Interviewer: The starting design is an 88-residue minibinder against the bacterial large ribosomal subunit protein uL29.

Target: MKASELREQGAEELVSRLEELEEESFNLRFQHSLGQLSSPLKLRDVRRDIARVRTLLQENNAAVAEAGQEN

Starting design: SENELDEEEEAEVERILRGNRERVTRVAEELGADPALVDKFLRLLRKALLNKKNFKNFKAHVKKEGSVEAVVEKMFKEFIEPEEEQAQ

The predicted pose of the binder on its target:
């Protein structure tokens, strides 16, 4: 998912997305532990998406804090 | 529902999780890991094992390795390892 699409989502949607990505990351590592072929590129992509969502959550929190300032 | 386990299989998953909680907890203590990672690991492992395909593959691997405990302990050690080491 592109960063621009993630940026349009609210914080609640971003938290839900993060949970899904962490579950996917665990599933990929689970399969690797079982000796099944797993995609190292897929795992890196999932980890990158996790980092993006975490960064956007920080930006979202910062934006809310700035909007809450009364001037 | 399409990949749901039957009742016997679900009971086996719960026995695996319960039987290995103490071992995983001790591994976390020995390695200095956050004890909250034990609960997170077991929650994620439960979700993974409650899939029929995943459960079948897990059981086949355990038969090959000979020990449920060894398989689960290795998975936990990999779960708590730094991300950099796993990227190789």

How does it sit?

Designer: Binder helices 2, 3 and 4 gather around the target's Phe26, Phe30 and Leu34, a hydrophobic strip along one helix. At the edges, binder Lys40 and Lys47 form salt bridges with target Glu22 and Glu23, while binder Gln86 hydrogen-bonds to target Arg29 and Arg47. All structures and binding effects here are computed predictions rather than laboratory measurements.

Interviewer: Summarise what the binder mutations L45A and F79H do to binding.

Designer: Reduced binding is predicted. Leu45 in helix 2 and Phe79 in helix 4 both lie against target Phe26, and Leu45 also reaches Phe30. The variant has no reliable bound arrangement. Losing hydrophobic cover may be the cause, but neither mutation can be singled out.

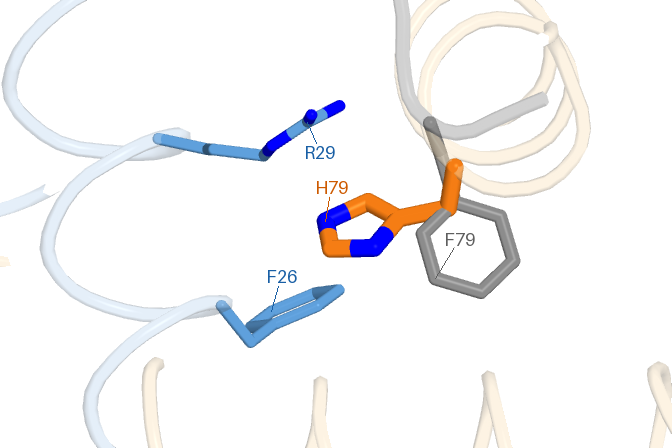
F79H beside target Phe26 and Arg29, with the old side chain gray, the new one orange and target residues blue. Dashes in these pictures mark polar contacts in a single prediction; only those that persist from model to model count as bonds in the text.

Interviewer: Do H61K, M75L and Q86N leave affinity intact?

Designer: Yes, predicted affinity is about the same, so the starting design stays. Lys61 still touches target Leu34 but lacks histidine's backbone hydrogen bonds. Leu75 keeps only target Phe30, and the shorter Asn86 loses both arginines. A new hydrogen bond from binder Asn54 to target Asn27 may compensate.

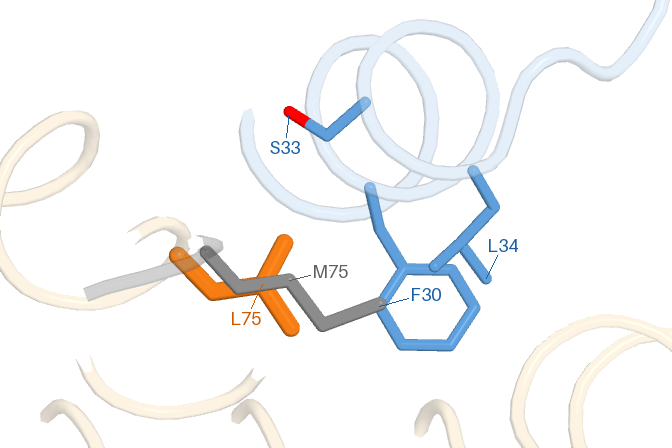
M75L with target Phe30, Ser33 and Leu34.

Interviewer: Is the K47S variant a stronger binder than the starting design?

Designer: No, it is predicted to be equivalent and is not kept. Serine gives up the helix 2 salt bridge and only grazes target Glu23, suggesting that this charge pair contributes little.

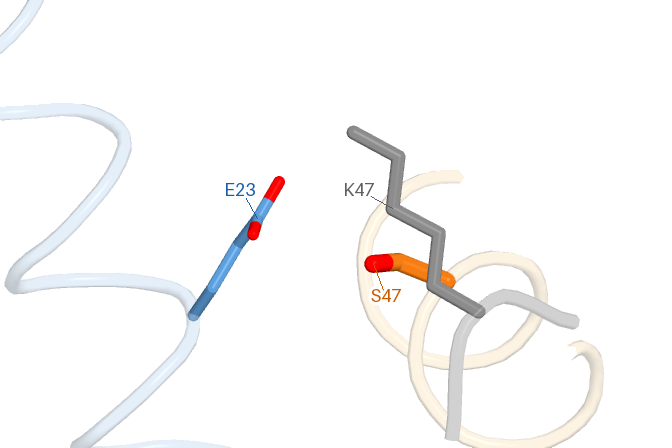
K47S beside target Glu23.

Interviewer: Should I expect F79D to leave binding intact, or change it?

Designer: Expect it roughly intact, so again nothing is kept. Aspartate still contacts target Phe26 and adds a salt bridge to Arg29, which may offset the loss of the aromatic ring.

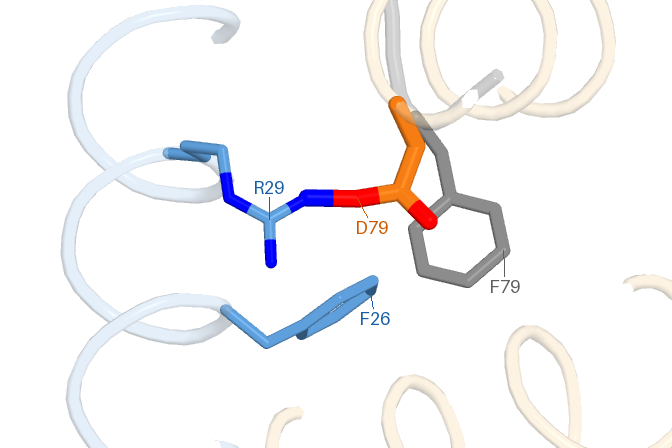
F79D with target Phe26 and Arg29.

Interviewer: Verdict on L44F, N54F and N57R?

Designer: Detrimental, by prediction. Phe44 in helix 2 extends its contacts to target Glu22. In helix 3, Phe54 stays on target Phe30, while Arg57 largely loses Gln36. Binder Ala48 comes away from both target phenylalanines, so the added bulk may disturb the central fit.

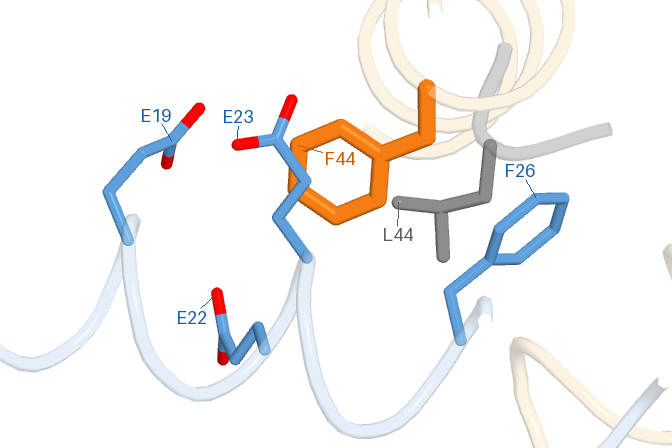
L44F among target Glu19, Glu22, Glu23 and Phe26.

Interviewer: True or false: the H61L variant binds less tightly than the starting design.

Designer: True, it is predicted to bind less tightly. Leucine still meets target Leu34, but its side chain cannot hydrogen-bond to the backbone of Ser33 and Leu34. Binder Phe58 and Met75 also lose Leu34. The earlier Lys61 variant lacks those hydrogen bonds too, so the wider loosening may be part of the cost.

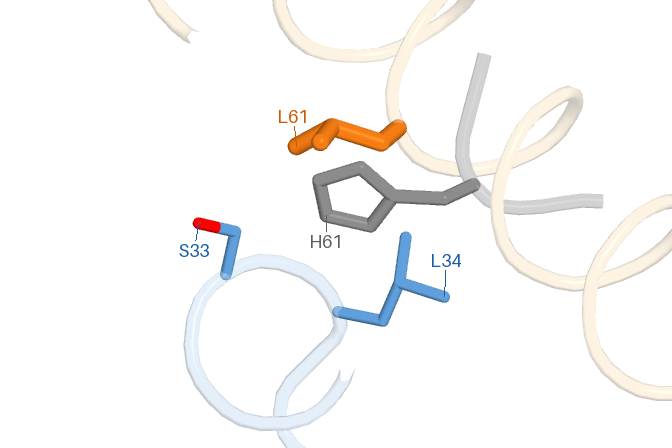
H61L beside target Ser33 and Leu34.

Interviewer: Summarise the consequence of A48L with N57A.

Designer: Essentially unaltered binding is predicted, and the starting design stays. The larger Leu48 in helix 2 adds target Asn27, and position 57 shifts from target Gln36 to Phe30. However, binder Leu45, Leu49 and Asn54 lose Phe30, which looks like an even trade.

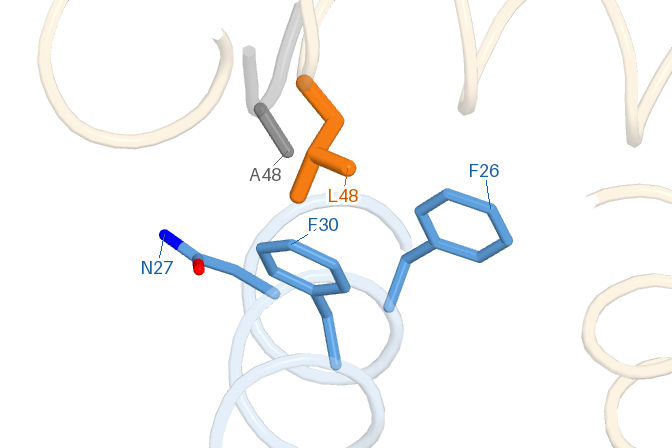
A48L with target Phe26, Asn27 and Phe30.

Interviewer: Do F41S and A48V leave affinity intact?

Designer: No, predicted affinity drops. In the starting design, Phe41 in helix 2 rests on target Phe26, and Ala48 meets both target rings. The variant cannot be placed with confidence. Serine removes an aromatic surface and branched valine is less suited to a helix, so either could contribute.

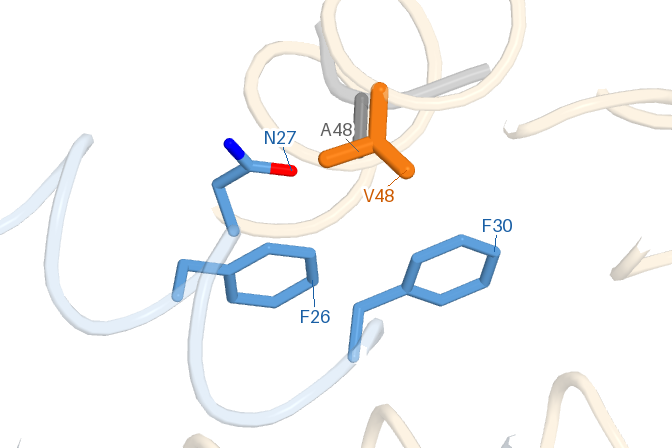
A48V with target Phe26, Asn27 and Phe30.

Interviewer: Do M75F and F79W make a stronger binder?

Designer: Yes, stronger in the prediction, and this becomes the best design so far. In helix 4, Phe75 gives up target Leu34 but adds Phe26 and Arg29. Trp79 keeps target Phe26 and gains a backbone hydrogen bond with Arg29. Binder Asn54 also gains hydrogen bonds to target Asn27 and Gln31, although those to Ser33 disappear. Broader aromatic cover may help, but this trial cannot divide the credit.

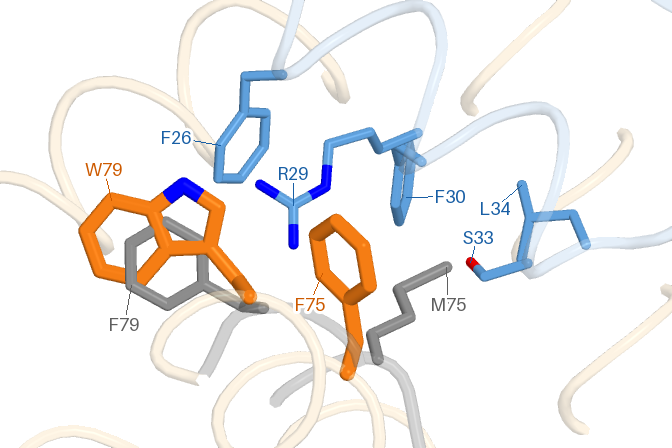
M75F and F79W with target Phe26, Arg29, Phe30, Ser33 and Leu34.

Interviewer: Should I expect A48L alone to change that design's binding?

Designer: Expect a change for the worse. Leucine again reaches target Asn27, while binder Leu45 and Leu49 lose target Phe30 and binder Asn54 loses its bond to Asn27. The larger side chain seems to displace useful neighbouring contacts in this setting.

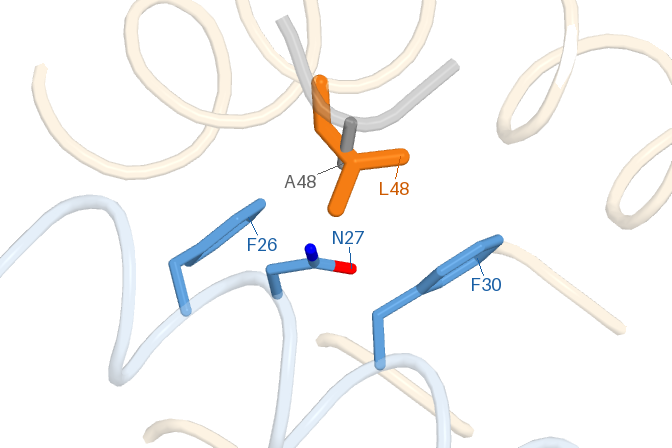
A48L beside target Phe26, Asn27 and Phe30.

Interviewer: Verdict on A48V with H61L?

Designer: Predicted to be detrimental. Val48 adds target Asn27 and Leu61 keeps target Leu34, but binder Leu45 and Asn54 suffer the same losses as in the previous trial. Crowding is plausible, though H61L is also unfavorable alone in the starting design.

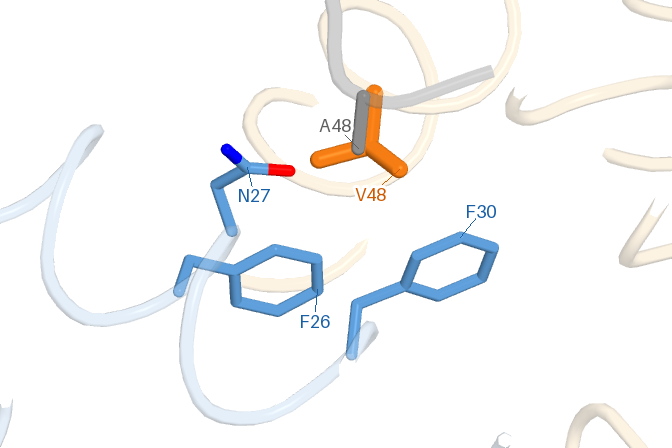
A48V beside target Phe26, Asn27 and Phe30.

Interviewer: True or false: L49H with F75Q binds less tightly than the best design so far.

Designer: True, far less tightly by prediction. Leu49 in helix 2 touches target Phe30, and Phe75 spans both target rings. With polar replacements, no dependable complex emerges, probably because they are poor partners for that hydrophobic strip.

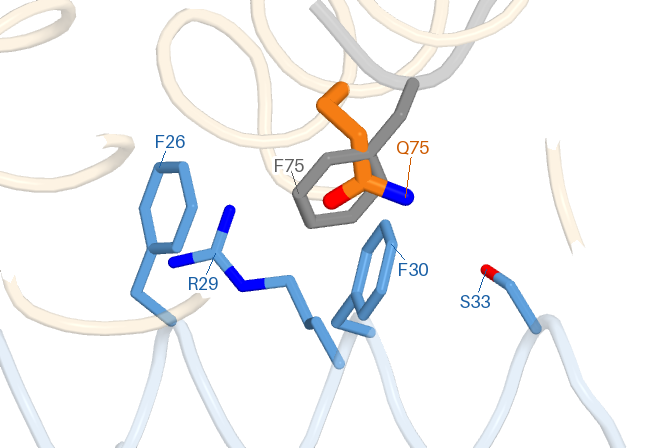
F75Q with target Phe26, Arg29, Phe30 and Ser33.

Interviewer: Summarise the effect of L44V, N54V and W79V.

Designer: Greatly reduced binding is predicted. Leu44 and Trp79 normally cover target Phe26, while Asn54 bonds to target Asn27 and Gln31. Valine offers less reach and no side-chain hydrogen bonds. That is a plausible explanation, but the variant's placement is too uncertain to show which contacts fail.

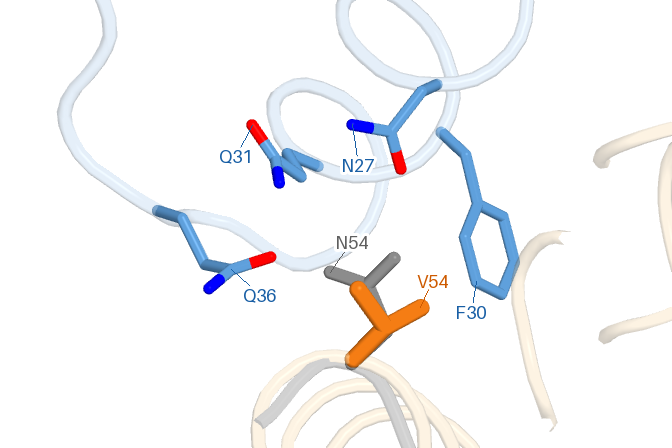
N54V, with the variant laid onto the earlier design's pose, near target Asn27, Phe30, Gln31 and Gln36.

Interviewer: Do A48L, H61K and P82S leave affinity intact?

Designer: No, predicted affinity actually increases, and all three are carried forward. Leu48 keeps both target rings and Lys61 keeps target Leu34. In helix 4, Pro82 has no steady partner, whereas Ser82 hydrogen-bonds to target Arg29 and Arg47. Nearby, binder Glu83 gains a salt bridge to target Arg54, and binder Gln86 bonds to the backbone of target Arg47. This network may outweigh the contacts again lost around Leu48, though P82S is never tried alone.

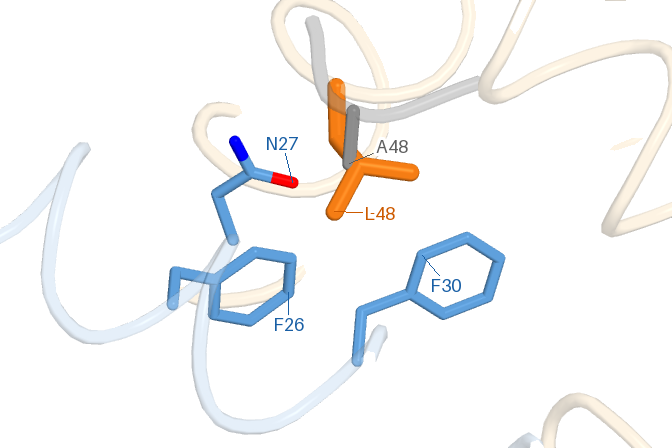
A48L near target Phe26, Asn27 and Phe30.

Interviewer: Is K40F with L48K stronger than the best design so far?

Designer: No, it is predicted to be weaker. Phe40 loses the helix 2 salt bridge to target Glu22 and finds no steady replacement. Lys48 hydrogen-bonds to target Asn27 but brings a charge beside Phe26 and Phe30. Either the lost charge pair or the partly buried lysine could be costly.

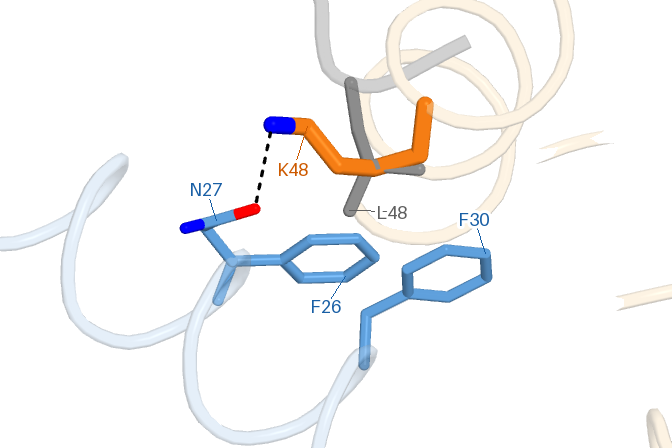
L48K with target Phe26, Asn27 and Phe30.

Interviewer: Should I expect L44I and N54I to leave binding intact?

Designer: Yes, expect little change, so neither is kept. Ile44 preserves leucine's contacts with target Glu23 and Phe26. Binder Asn54 only brushes the target by now, so Ile54 sacrifices little as it settles against target Phe30, though that contact brings no evident gain.

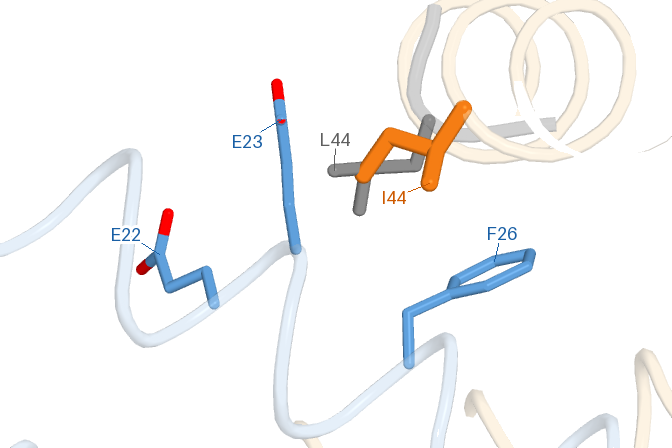
L44I with target Glu22, Glu23 and Phe26.

Interviewer: Verdict on F75M?

Designer: Beneficial in the prediction, and it is kept. Restoring methionine retains target Phe26 and Phe30 but releases Arg29, which gains a backbone hydrogen bond with binder Glu78. A flexible chain may fit better than a ring among the current neighbours. That hints that Trp79 drives the earlier paired gain, although the background has changed.

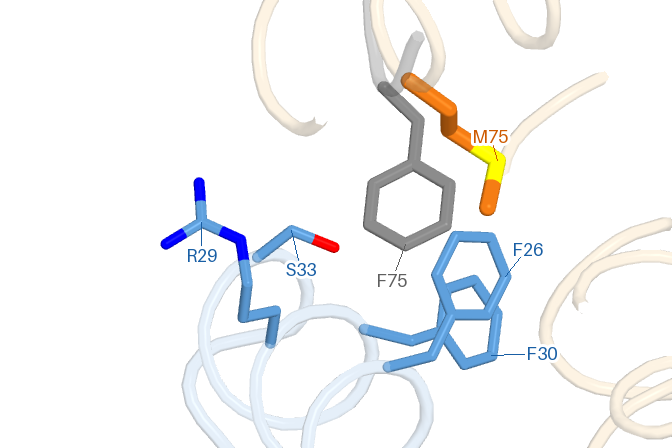
F75M with target Phe26, Arg29, Phe30 and Ser33.

Interviewer: True or false: K61A with E78P binds less tightly than the best design so far.

Designer: True, predicted binding is far weaker. Position 61 makes only glancing contact before and after. Pro78 loses the backbone hydrogen bond with target Arg29, and binder Gln86 leaves target Ile50. These modest changes hardly explain so large a drop, but proline lacks a backbone amide hydrogen and may distort helix 4.

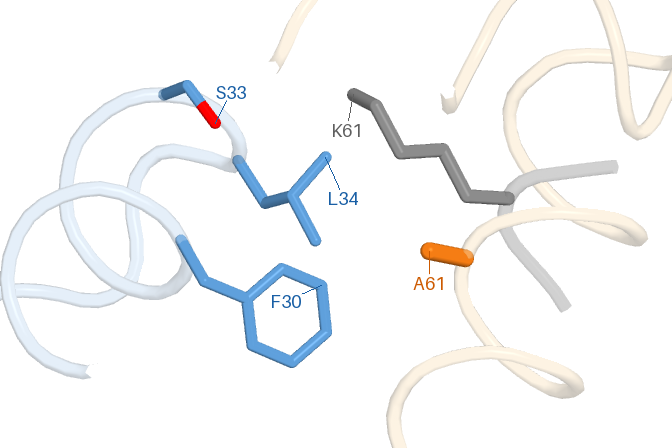
K61A near target Phe30, Ser33 and Leu34.

Interviewer: Summarise the consequence of L44R, L45I and E78W.

Designer: Sharply reduced binding is predicted. Arg44 gains a salt bridge to target Glu22 but loses Glu23, while Ile45 stays on target Phe26. Trp78 lies against target Arg29 and Ser33 without the backbone hydrogen bond, and binder Ser82 loses its bond to target Arg47. A disturbed polar network, or charge beside the hydrophobic strip, may be responsible.

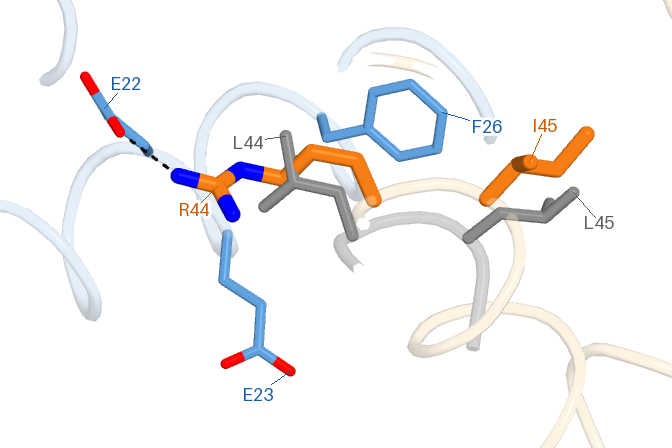
L44R and L45I with target Glu22, Glu23 and Phe26.

Interviewer: Which design comes out best overall?

Designer: The one carrying A48L, H61K, F79W and P82S, with methionine restored at position 75. It is predicted to bind far better than the start, and its interface is modelled with confidence.

Final design: SENELDEEEEAEVERILRGNRERVTRVAEELGADPALVDKFLRLLRKLLLNKKNFKNFKAKVKKEGSVEAVVEKMFKEWIESEEEQAQ

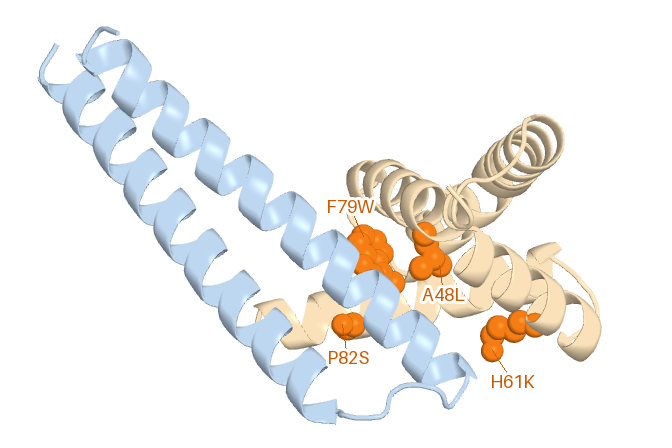
The whole final complex, with the target pale blue, the binder pale orange and side chains that differ from the start as orange spheres.

Interviewer: What does this target want from a binder?

Designer: The predictions favor hydrophobic cover over target Phe26 and Phe30, supplied by binder Phe41, Leu44, Leu45, Leu48, Met75 and Trp79. Fit seems to matter more than size: methionine beats phenylalanine at 75 in the later design, and Leu48 is unfavorable alone, entering only alongside Lys61 and Ser82.

Around that core, they favor polar partners. Binder Lys40 pairs with target Glu22, while binder Glu78, Ser82, Glu83 and Gln86 engage target Arg29, Arg47 and Arg54. There is some latitude, since the starting design tolerates serine at 47 or aspartate at 79.

They disfavor leucine at 61. Judging from combined mutations, they also argue against small or polar replacements at 41, 45 and 49, glutamine at 75, positive charge at 44 or 48, and proline or tryptophan at 78.